Substitutions in a nanobody against an NlpC/P60 domain-containing protein from Desulfobulbaceae

Target sequence: MIRTLLPLLLALLLSACGQKQVSYYPASTALADSGQVKQALQRHYQQWRGVPYRIGGSSQSGVDCSAFTQLTYSQLFGVNPGRSTDDQLARGRTVSRGALRPGDLVFFRTGKGKHVGIYFDDGWFVHASASKGVTASTLNRSYWDRNFIAARRY

Starting nanobody sequence: QVQLQESGGGLVQAGGSLRLSCAASGSISGIVLMGWYRQAPGKLRELVAAITSGGVTSYADSVKGRFTISRDNAKNTVYLQMNSLKAEDTAVYYCNARQFRDGTTYDYWGQGTQVTVSS

Structure prediction before any mutation:
């Protein structure tokens, strides 16, 4: 009698565990409304501006460029683009510089590595800058203009 | 973990309205998105509407203008107001919550609530 109940209990446990922990990443439509995206980025930037840069940082006590992108995308759009700049560059759809819209990721060459920010509008993007912390910078006639390498749309 | 309690489903005539509710409880810190998916027999589960902690809303094209998602942050509850219901809205509706914790994303699902639209 005890031996016949054990297989039934294991089956029930296996069934219960599988559905609650499944990670599901549906296609995102959050980024399709540029007006909403701009408003969300504006509010988010007001909360984050001036947060210091920290290599490996992932909080308001210090953040690096790809963590800022990851946190912003997760909180505003429910999308996790990955932790590293290289992961974020490897995902999404390629977008030409002339076709940028609010929310697109913009990538740059910076010294020995790569840098990422989030495009806002009118050539402006927000990012965690190594020298300034979380700030807004321009793509137009700037260091960022000369060092632009790619854009991605999620 | 996060538990999701759905309510508000049922039978309604075409053209009618329903309001679905989903309350989140448990370890709710880091929830970045809540929303509704639906699945009709023989079809894939599809997004209906979602709202992020940043206030961004998303809707399936088939429900735009008829459905409205909203949230009550004090109650950790999201609502789906469904107006001008059609037979093609008949499905099981599932609440989803997405949690971002330590760089990782976790999804949680309710058990589903049936919505049936009769002619």
């Amino acid at each position: 009698m005890i031996r016949t109940l054990l297989p039934l209990l294991l089956a029930l446990l296996l069934s219960a565990c599988g559905q609650k922990q499944v990670s599901y990443y549906p296609a995102s439509t959050a980024l399709a409304d540029s007006g909403q995206v701009k408003q969300a980025l504006q509010r988010h930037y007001q909360q984050w501006r001036g947060v210091p840069y920290r290599i490996g940082g992932s909080s308001q006590s210090g953040v690096d460029c790809s963590a800022f992108t990851q946190l912003t995308y997760s909180q505003l759009f429910g999308v996790n683009p990955g932790r590293s700049t290289d992961d974020q560059l490897a995902r999404g759809r390629t977008v030409s510089r002339g076709a940028l819209r609010p929310g697109d990721l913009v990538f740059f060459r910076t010294g020995k590595g790569k840098h990422v920010g989030i495009y806002f509008d009118d050539g402006w993007f927000v990012h965690a800058s190594a020298s300034k912390g979380v700030t807004a910078s321009t793509l137009n006639r700037s260091y960022w203009d000369r060092n632009f390498i790619a854009a991605r749309r999620y | 973990q996060v538990q999701l309690q759905e309510s508000g489903g049922g039978l309604v005539q075409a053209g009618g309205s329903l309001r679905l509710s989903c309350a989140a409880s448990g370890s709710i810190s880091g929830i970045v998105l809540m929303g509704w998916y639906r699945q009709a027999p023989g079809k894939l589960r599809e997004l209906v509407a979602a709202i992020t902690s940043g206030g961004v809303t998303s809707y399936a094209d088939s429900v735009k203008g008829r459905f409205t998602i909203s949230r009550d942050n004090a109650k950790n509850t999201v609502y789906l107001q469904m107006n001008s219901l059609k037979a093609e809205d008949t499905a099981v509706y599932y609440c989803n919550a997405r949690q971002f914790r330590d760089g990782t994303t976790y999804d949680y699902w309710g058990q589903g609530t049936q919505v049936t639209v009769s002619s």

The site on this NlpC/P60 protein combines helical residues, among them Thr29, Ala30, Gln36 and much of the stretch from Gln70 to Phe77, with loop residues such as Tyr24, Gly78 and Asn80. The nanobody's CDR2 lies against Ala30, Gln36 and Gln75 to Phe77, while CDR3 reaches Gln70, Leu71, Ser74, Gly78 and Asn80. Numbering is sequential along each chain and follows no antibody scheme.

All structures and binding outcomes here are computed, and none has been measured. Each step makes one substitution in the binder and is compared with the parent sequence, meaning the best design up to that point.

As a result of changing glycine 103 to phenylalanine in CDR3, predicted affinity is lost. The glycine backbone hydrogen-bonds to the target's Gln70 and Asn80. Phenylalanine keeps the Gln70 bond and packs against the target's Ser58 and Arg83, but the Asn80 bond goes, as does the contact of the binder's Val56 with the target's Gln36. The added packing apparently does not pay for these losses.

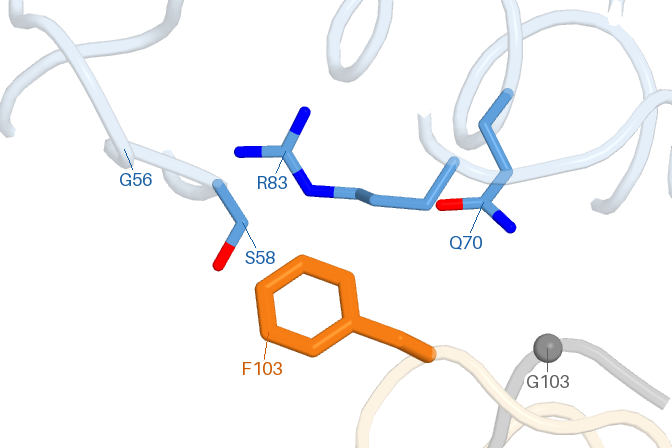
Glycine 103 to phenylalanine, with the old residue gray, the new one orange and the target's Gly56, Ser58, Gln70 and Arg83 blue. In every panel, a dashed line is a polar contact in that particular model; the description keeps to bonds found in a majority of the models.

For the phenylalanine 100 to serine variant, also in CDR3, the modelled interface binds far worse. The parent's ring rests on the target's Gln70, Leu71 and Ser74, and with serine no reliable bound arrangement emerges. A small polar side chain probably leaves too much of this helical surface uncovered.

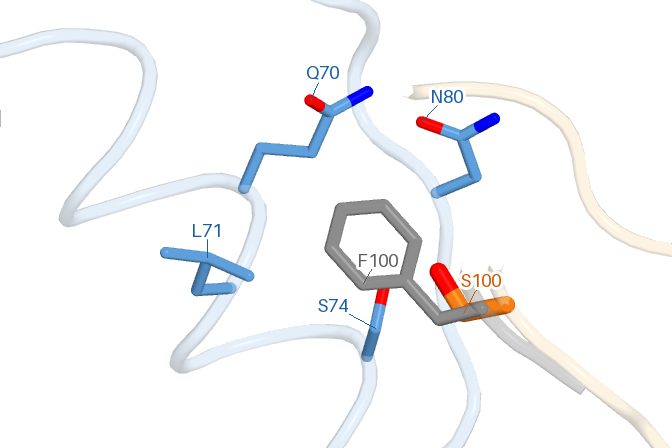
Phenylalanine 100 to serine, beside the target's Gln70, Leu71, Ser74 and Asn80.

When CDR3 is modified by changing threonine 105 to isoleucine, predicted affinity falls sharply. Threonine hydrogen-bonds to the target's Asn80, whereas the variant cannot be placed on the target with confidence. Isoleucine is larger and has no hydroxyl, and this step alone cannot say which difference matters.

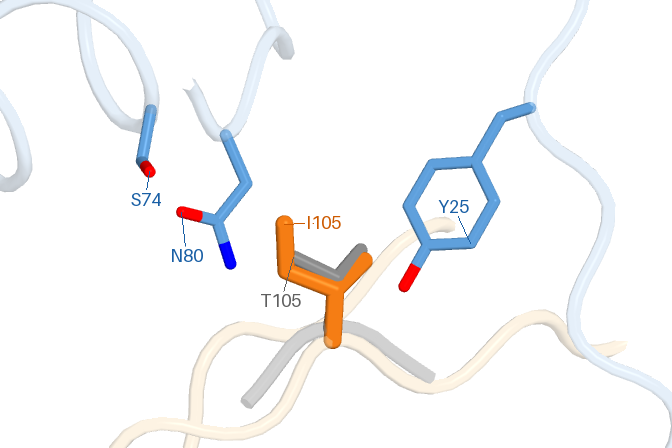
Threonine 105 to isoleucine, overlaid on the parent's pose near the target's Tyr25, Ser74 and Asn80.

The outcome of changing serine 53 to tyrosine in CDR2 is a gain in predicted binding. Serine hydrogen-bonds to the backbone of the target's Gln75. Tyrosine bonds to that backbone through its own and also packs against the glutamine, so the likely benefit is the extra surface a ring can cover. This variant becomes the parent sequence.

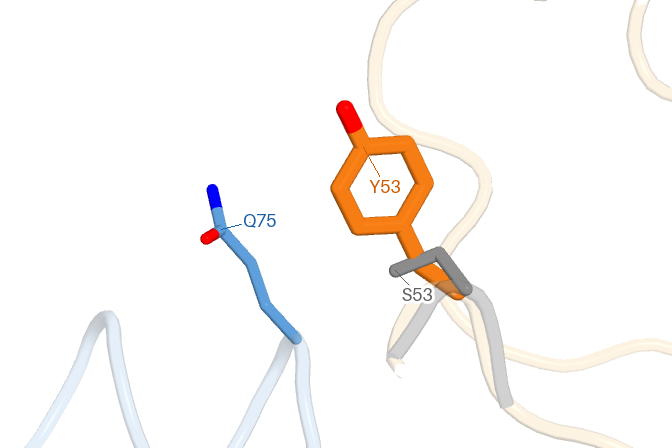
Serine 53 to tyrosine, next to the target's Gln75.

The phenylalanine 100 to glycine variant behaves in the model as a severely compromised binder. Removing the side chain takes away the packing on the target's Gln70, Leu71 and Ser74, and no dependable complex is found. Glycine may also loosen the loop, but its resemblance to the serine result points to the missing ring.

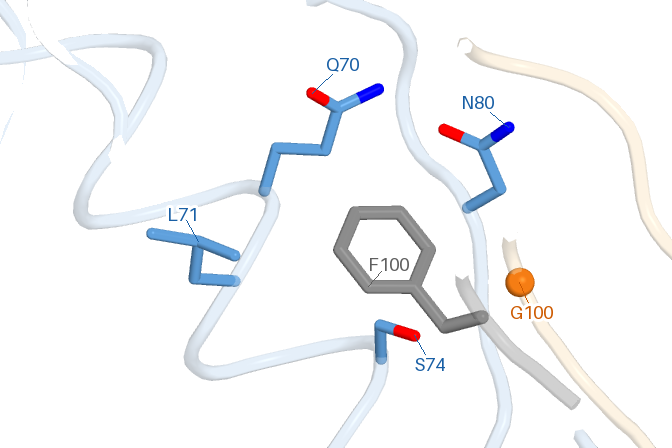
Phenylalanine 100 to glycine, with the target's Gln70, Leu71, Ser74 and Asn80.

Applied to CDR2, valine 56 to glutamine is predicted to be highly detrimental to binding. Valine sits against the target's Ala30 and Phe77, a nonpolar patch suited to a compact hydrocarbon side chain. The variant has no well-defined pose, plausibly because a longer side chain ending in an amide fits this patch poorly.

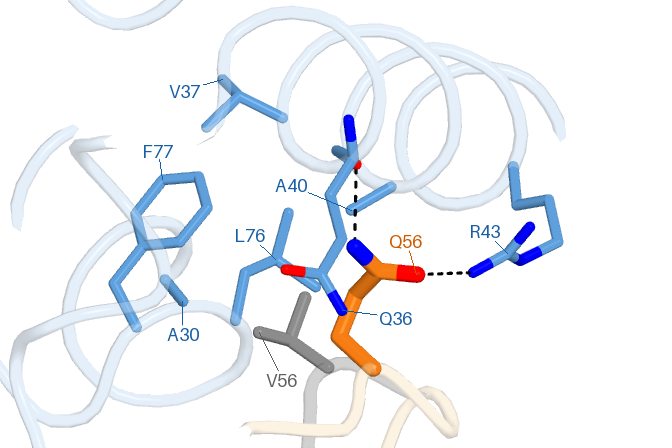
Valine 56 to glutamine, among target residues including Ala30, Gln36, Leu76 and Phe77.

As a result of changing tyrosine 53 to histidine, predicted affinity is neither gained nor lost to any real extent. Histidine lacks the tyrosine's backbone hydrogen bond to the target's Gln75 but still packs on that residue, which suggests that either flat ring can do the job. The parent sequence keeps tyrosine.

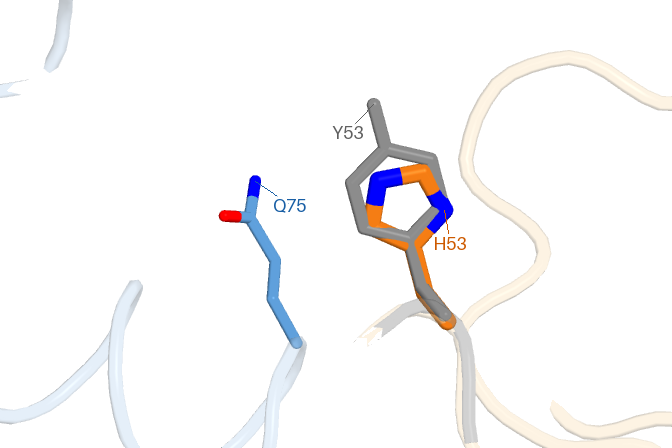
Tyrosine 53 to histidine, beside the target's Gln75.

For the threonine 57 to isoleucine variant in CDR2, the modelled interface binds better. Threonine hydrogen-bonds to the target's Gln36 through both backbone and side chain, and isoleucine keeps only the backbone bond. Elsewhere, the binder's Leu33 gains packing on the target's Gly78 and its Gly103 bonds to the target's Gln70, while its Tyr53 loses the backbone bond to Gln75. The hydroxyl appears dispensable, and the gain may come from a small reseating of the binder. Ile57 is carried forward.

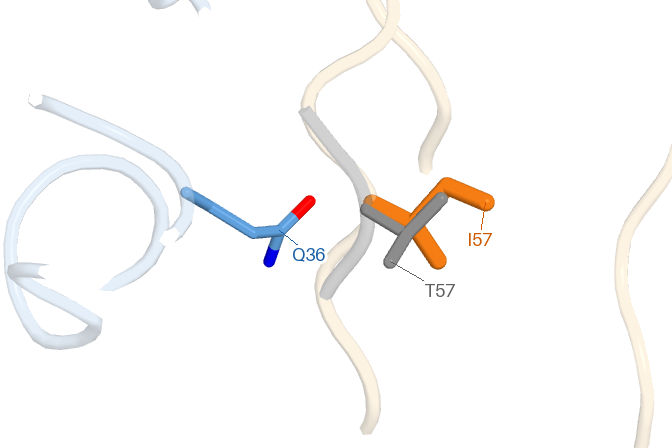
Threonine 57 to isoleucine, next to the target's Gln36.

When the binder is modified by changing isoleucine 57 to serine, predicted affinity falls. The backbone bond to the target's Gln36 survives and the binder's Val56 now touches that residue, but its Leu33 leaves the target's Gly78. Since isoleucine outperforms both serine and threonine, a bulkier nonpolar side chain may help indirectly, perhaps by steadying the local backbone.

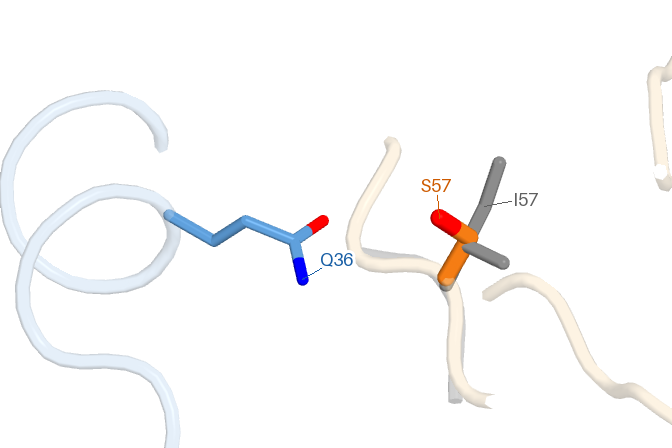
Isoleucine 57 to serine, with the target's Gln36.

The outcome of changing threonine 105 to glycine is a large loss of predicted binding. The hydrogen bond to the target's Asn80 gives way to a backbone bond with its Ser23, which the binder's Asp107 also engages. The binder's Val56 gains contact with Gln36, but its Leu33, Tyr37 and Phe100 lose their packing on the target's Gly78, Tyr24 and Leu71, respectively. The interface seems to shift without the Asn80 link, and the new contacts do not compensate.

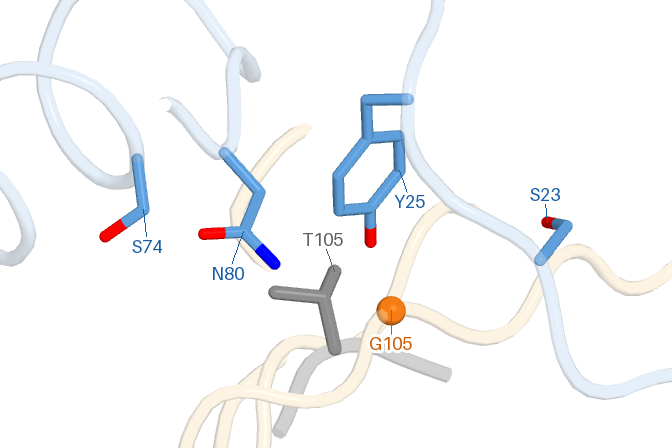
Threonine 105 to glycine, near the target's Ser23, Tyr25, Ser74 and Asn80.

The threonine 105 to serine variant behaves in the model as a binder roughly equivalent to the parent sequence. Serine keeps the hydroxyl and the hydrogen bond to the target's Asn80, so threonine's methyl group appears to add little. Thr105 stays in the parent sequence.

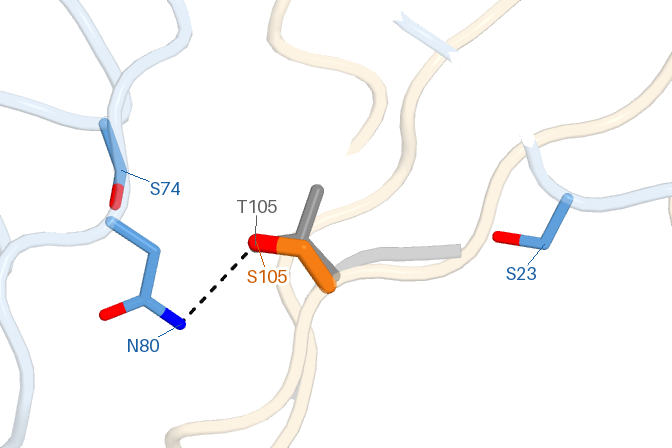
Threonine 105 to serine, with the target's Ser23, Ser74 and Asn80.

Applied to this binder, threonine 105 to valine is predicted to be strongly detrimental. Valine packs on the target's Asn80 without hydrogen-bonding to it, and the binder's Tyr37 and Trp109 come away from the target's Tyr24. Valine has nearly the shape of threonine, with a methyl in place of the hydroxyl. Read alongside isoleucine, glycine and serine, it points to the hydroxyl as the feature this position needs.

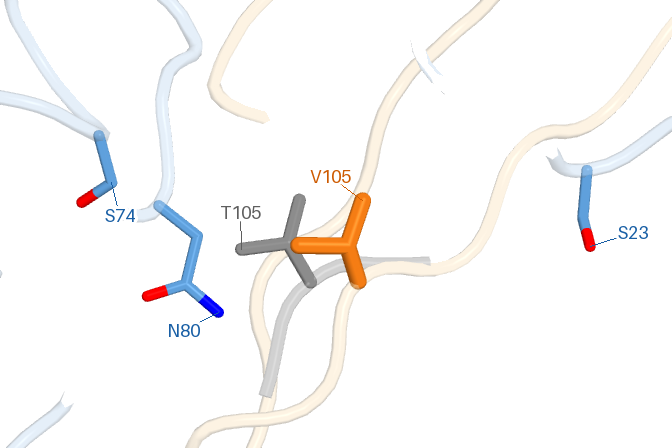
Threonine 105 to valine, beside the target's Ser23, Ser74 and Asn80.

As a result of changing tyrosine 53 to proline, much predicted affinity is lost. The packing on the target's Gln75 disappears, and proline makes no lasting contact of its own. The binder's Tyr37 and Trp109 leave the target's Tyr24, with Trp109 moving to Val22, and the binder's Val56 picks up Gln36. Proline offers no aromatic face and restricts the backbone, so it may also distort CDR2.

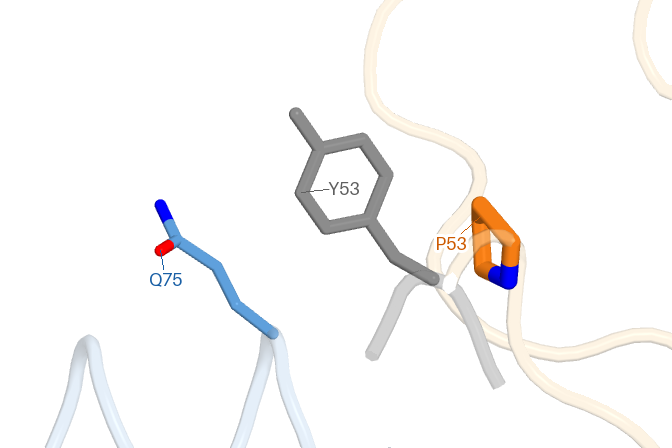
Tyrosine 53 to proline, near the target's Gln75.

For the tyrosine 106 to serine variant in CDR3, the modelled interface binds better. Neither residue touches the target consistently. The binder's Leu33 and Trp109 even lose their packing on the target's Gly78 and Tyr24, and its Gly103 loses the bond to Gln70. The contacts do not explain the gain, although an effect on loop shape is possible. Ser106 joins the parent sequence.

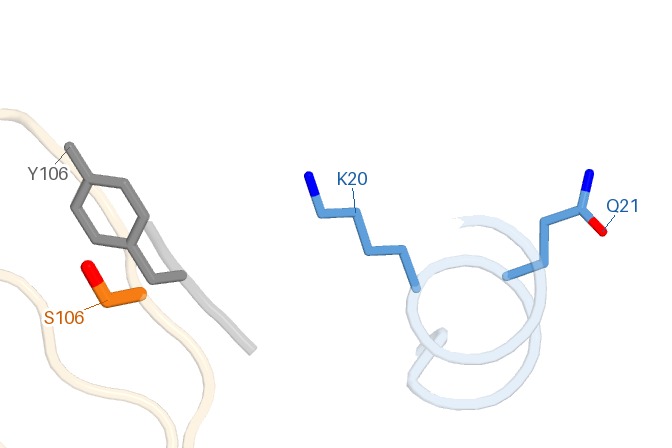
Tyrosine 106 to serine, with the target's Lys20 and Gln21.

When the binder is modified by changing phenylalanine 100 to valine, predicted affinity falls. In this parent the ring covers the target's Gln70, Leu71, Ser74 and Asn80, while valine only grazes Ser74. The binder's Thr105 also loses its bond to Asn80, and its Ser58 stops packing on the target's Tyr25. Nonpolar character alone seems insufficient without the reach of the ring.

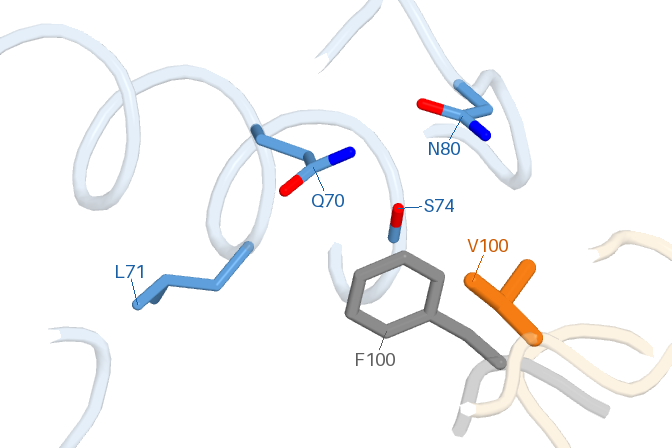
Phenylalanine 100 to valine, beside the target's Gln70, Leu71, Ser74 and Asn80.

The outcome of changing arginine 98 to leucine in CDR3 is a large loss of predicted binding. Arginine hydrogen-bonds to the backbone of the target's Gly78, and the variant yields no trustworthy pose. Leucine is shorter and its side chain cannot donate a hydrogen bond, which is a likely cause, though the lost charge could also contribute.

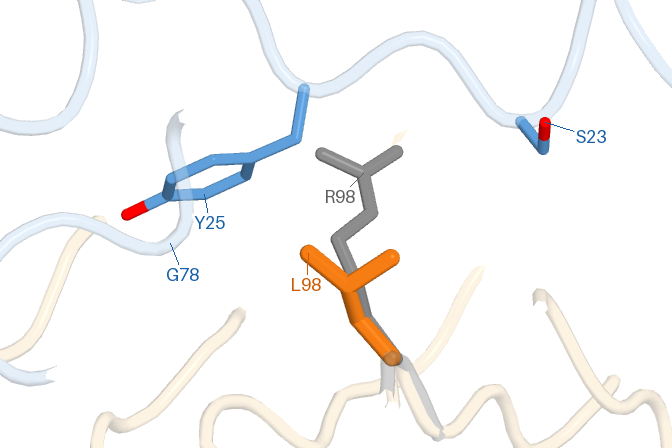
Arginine 98 to leucine, overlaid on the parent's pose near the target's Ser23, Tyr25 and Gly78.

The glycine 55 to tyrosine variant in CDR2 behaves in the model much like the parent sequence. Glycine only brushes the target's Gln36, and tyrosine does little more against Gln36 and Arg43. The position seems to have room for a ring but little for it to rest on. The substitution is not carried forward.

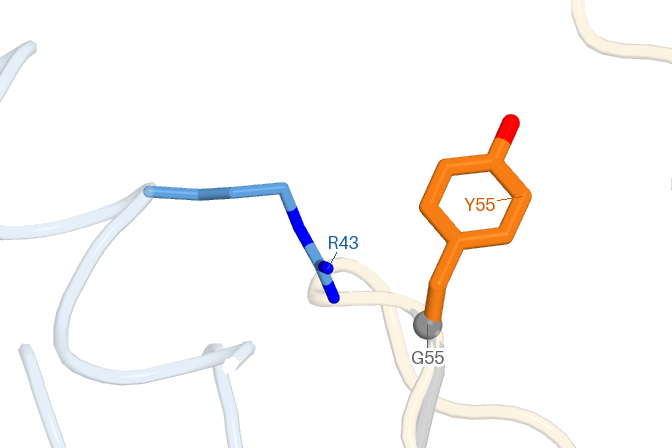
Glycine 55 to tyrosine, near the target's Arg43.

The best design overall combines serine 53 to tyrosine, threonine 57 to isoleucine and tyrosine 106 to serine. It is predicted to bind far better than the starting nanobody, and its interface is modelled with confidence.

Final sequence: QVQLQESGGGLVQAGGSLRLSCAASGSISGIVLMGWYRQAPGKLRELVAAITYGGVISYADSVKGRFTISRDNAKNTVYLQMNSLKAEDTAVYYCNARQFRDGTTSDYWGQGTQVTVSS

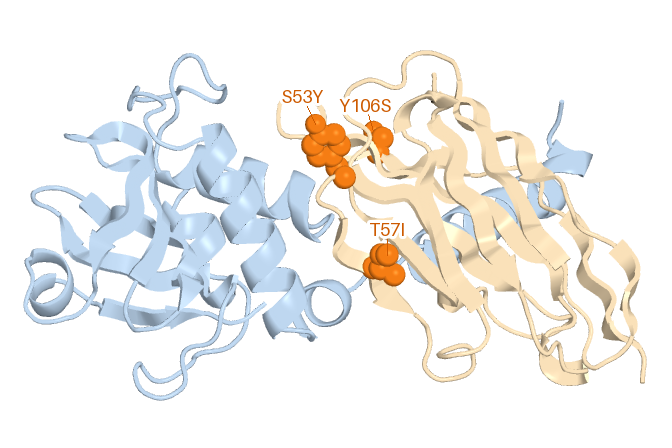
The whole final complex, with the target pale blue, the binder pale orange and the side chains that differ from the start as orange spheres.

In CDR3, the predictions favor a large ring at binder position 100 to cover the target's Gln70, Leu71, Ser74 and Asn80, a small hydroxyl side chain at 105 to bond with Asn80, and arginine at 98 to reach the Gly78 backbone. They prefer glycine to phenylalanine at 103 and, for reasons the contacts leave open, serine to tyrosine at 106.

In CDR2, they favor tyrosine or histidine at 53 against the target's Gln75, compact nonpolar valine at 56 against Ala30 and Phe77, and isoleucine at 57, whose backbone bonds to Gln36. Position 55 accepts glycine or tyrosine. The final model also has the binder's Thr52 and Gly54 bonding to the target backbone at Leu76 and Gln75, and its Leu33, Leu47, Ala50 and Ser58 gathered around the target's Tyr25, though none of these positions is varied here.

The predictions argue against shrinking the side chain at binder position 100, removing the hydroxyl at 105, or placing leucine at 98, proline at 53, glutamine at 56 or serine at 57.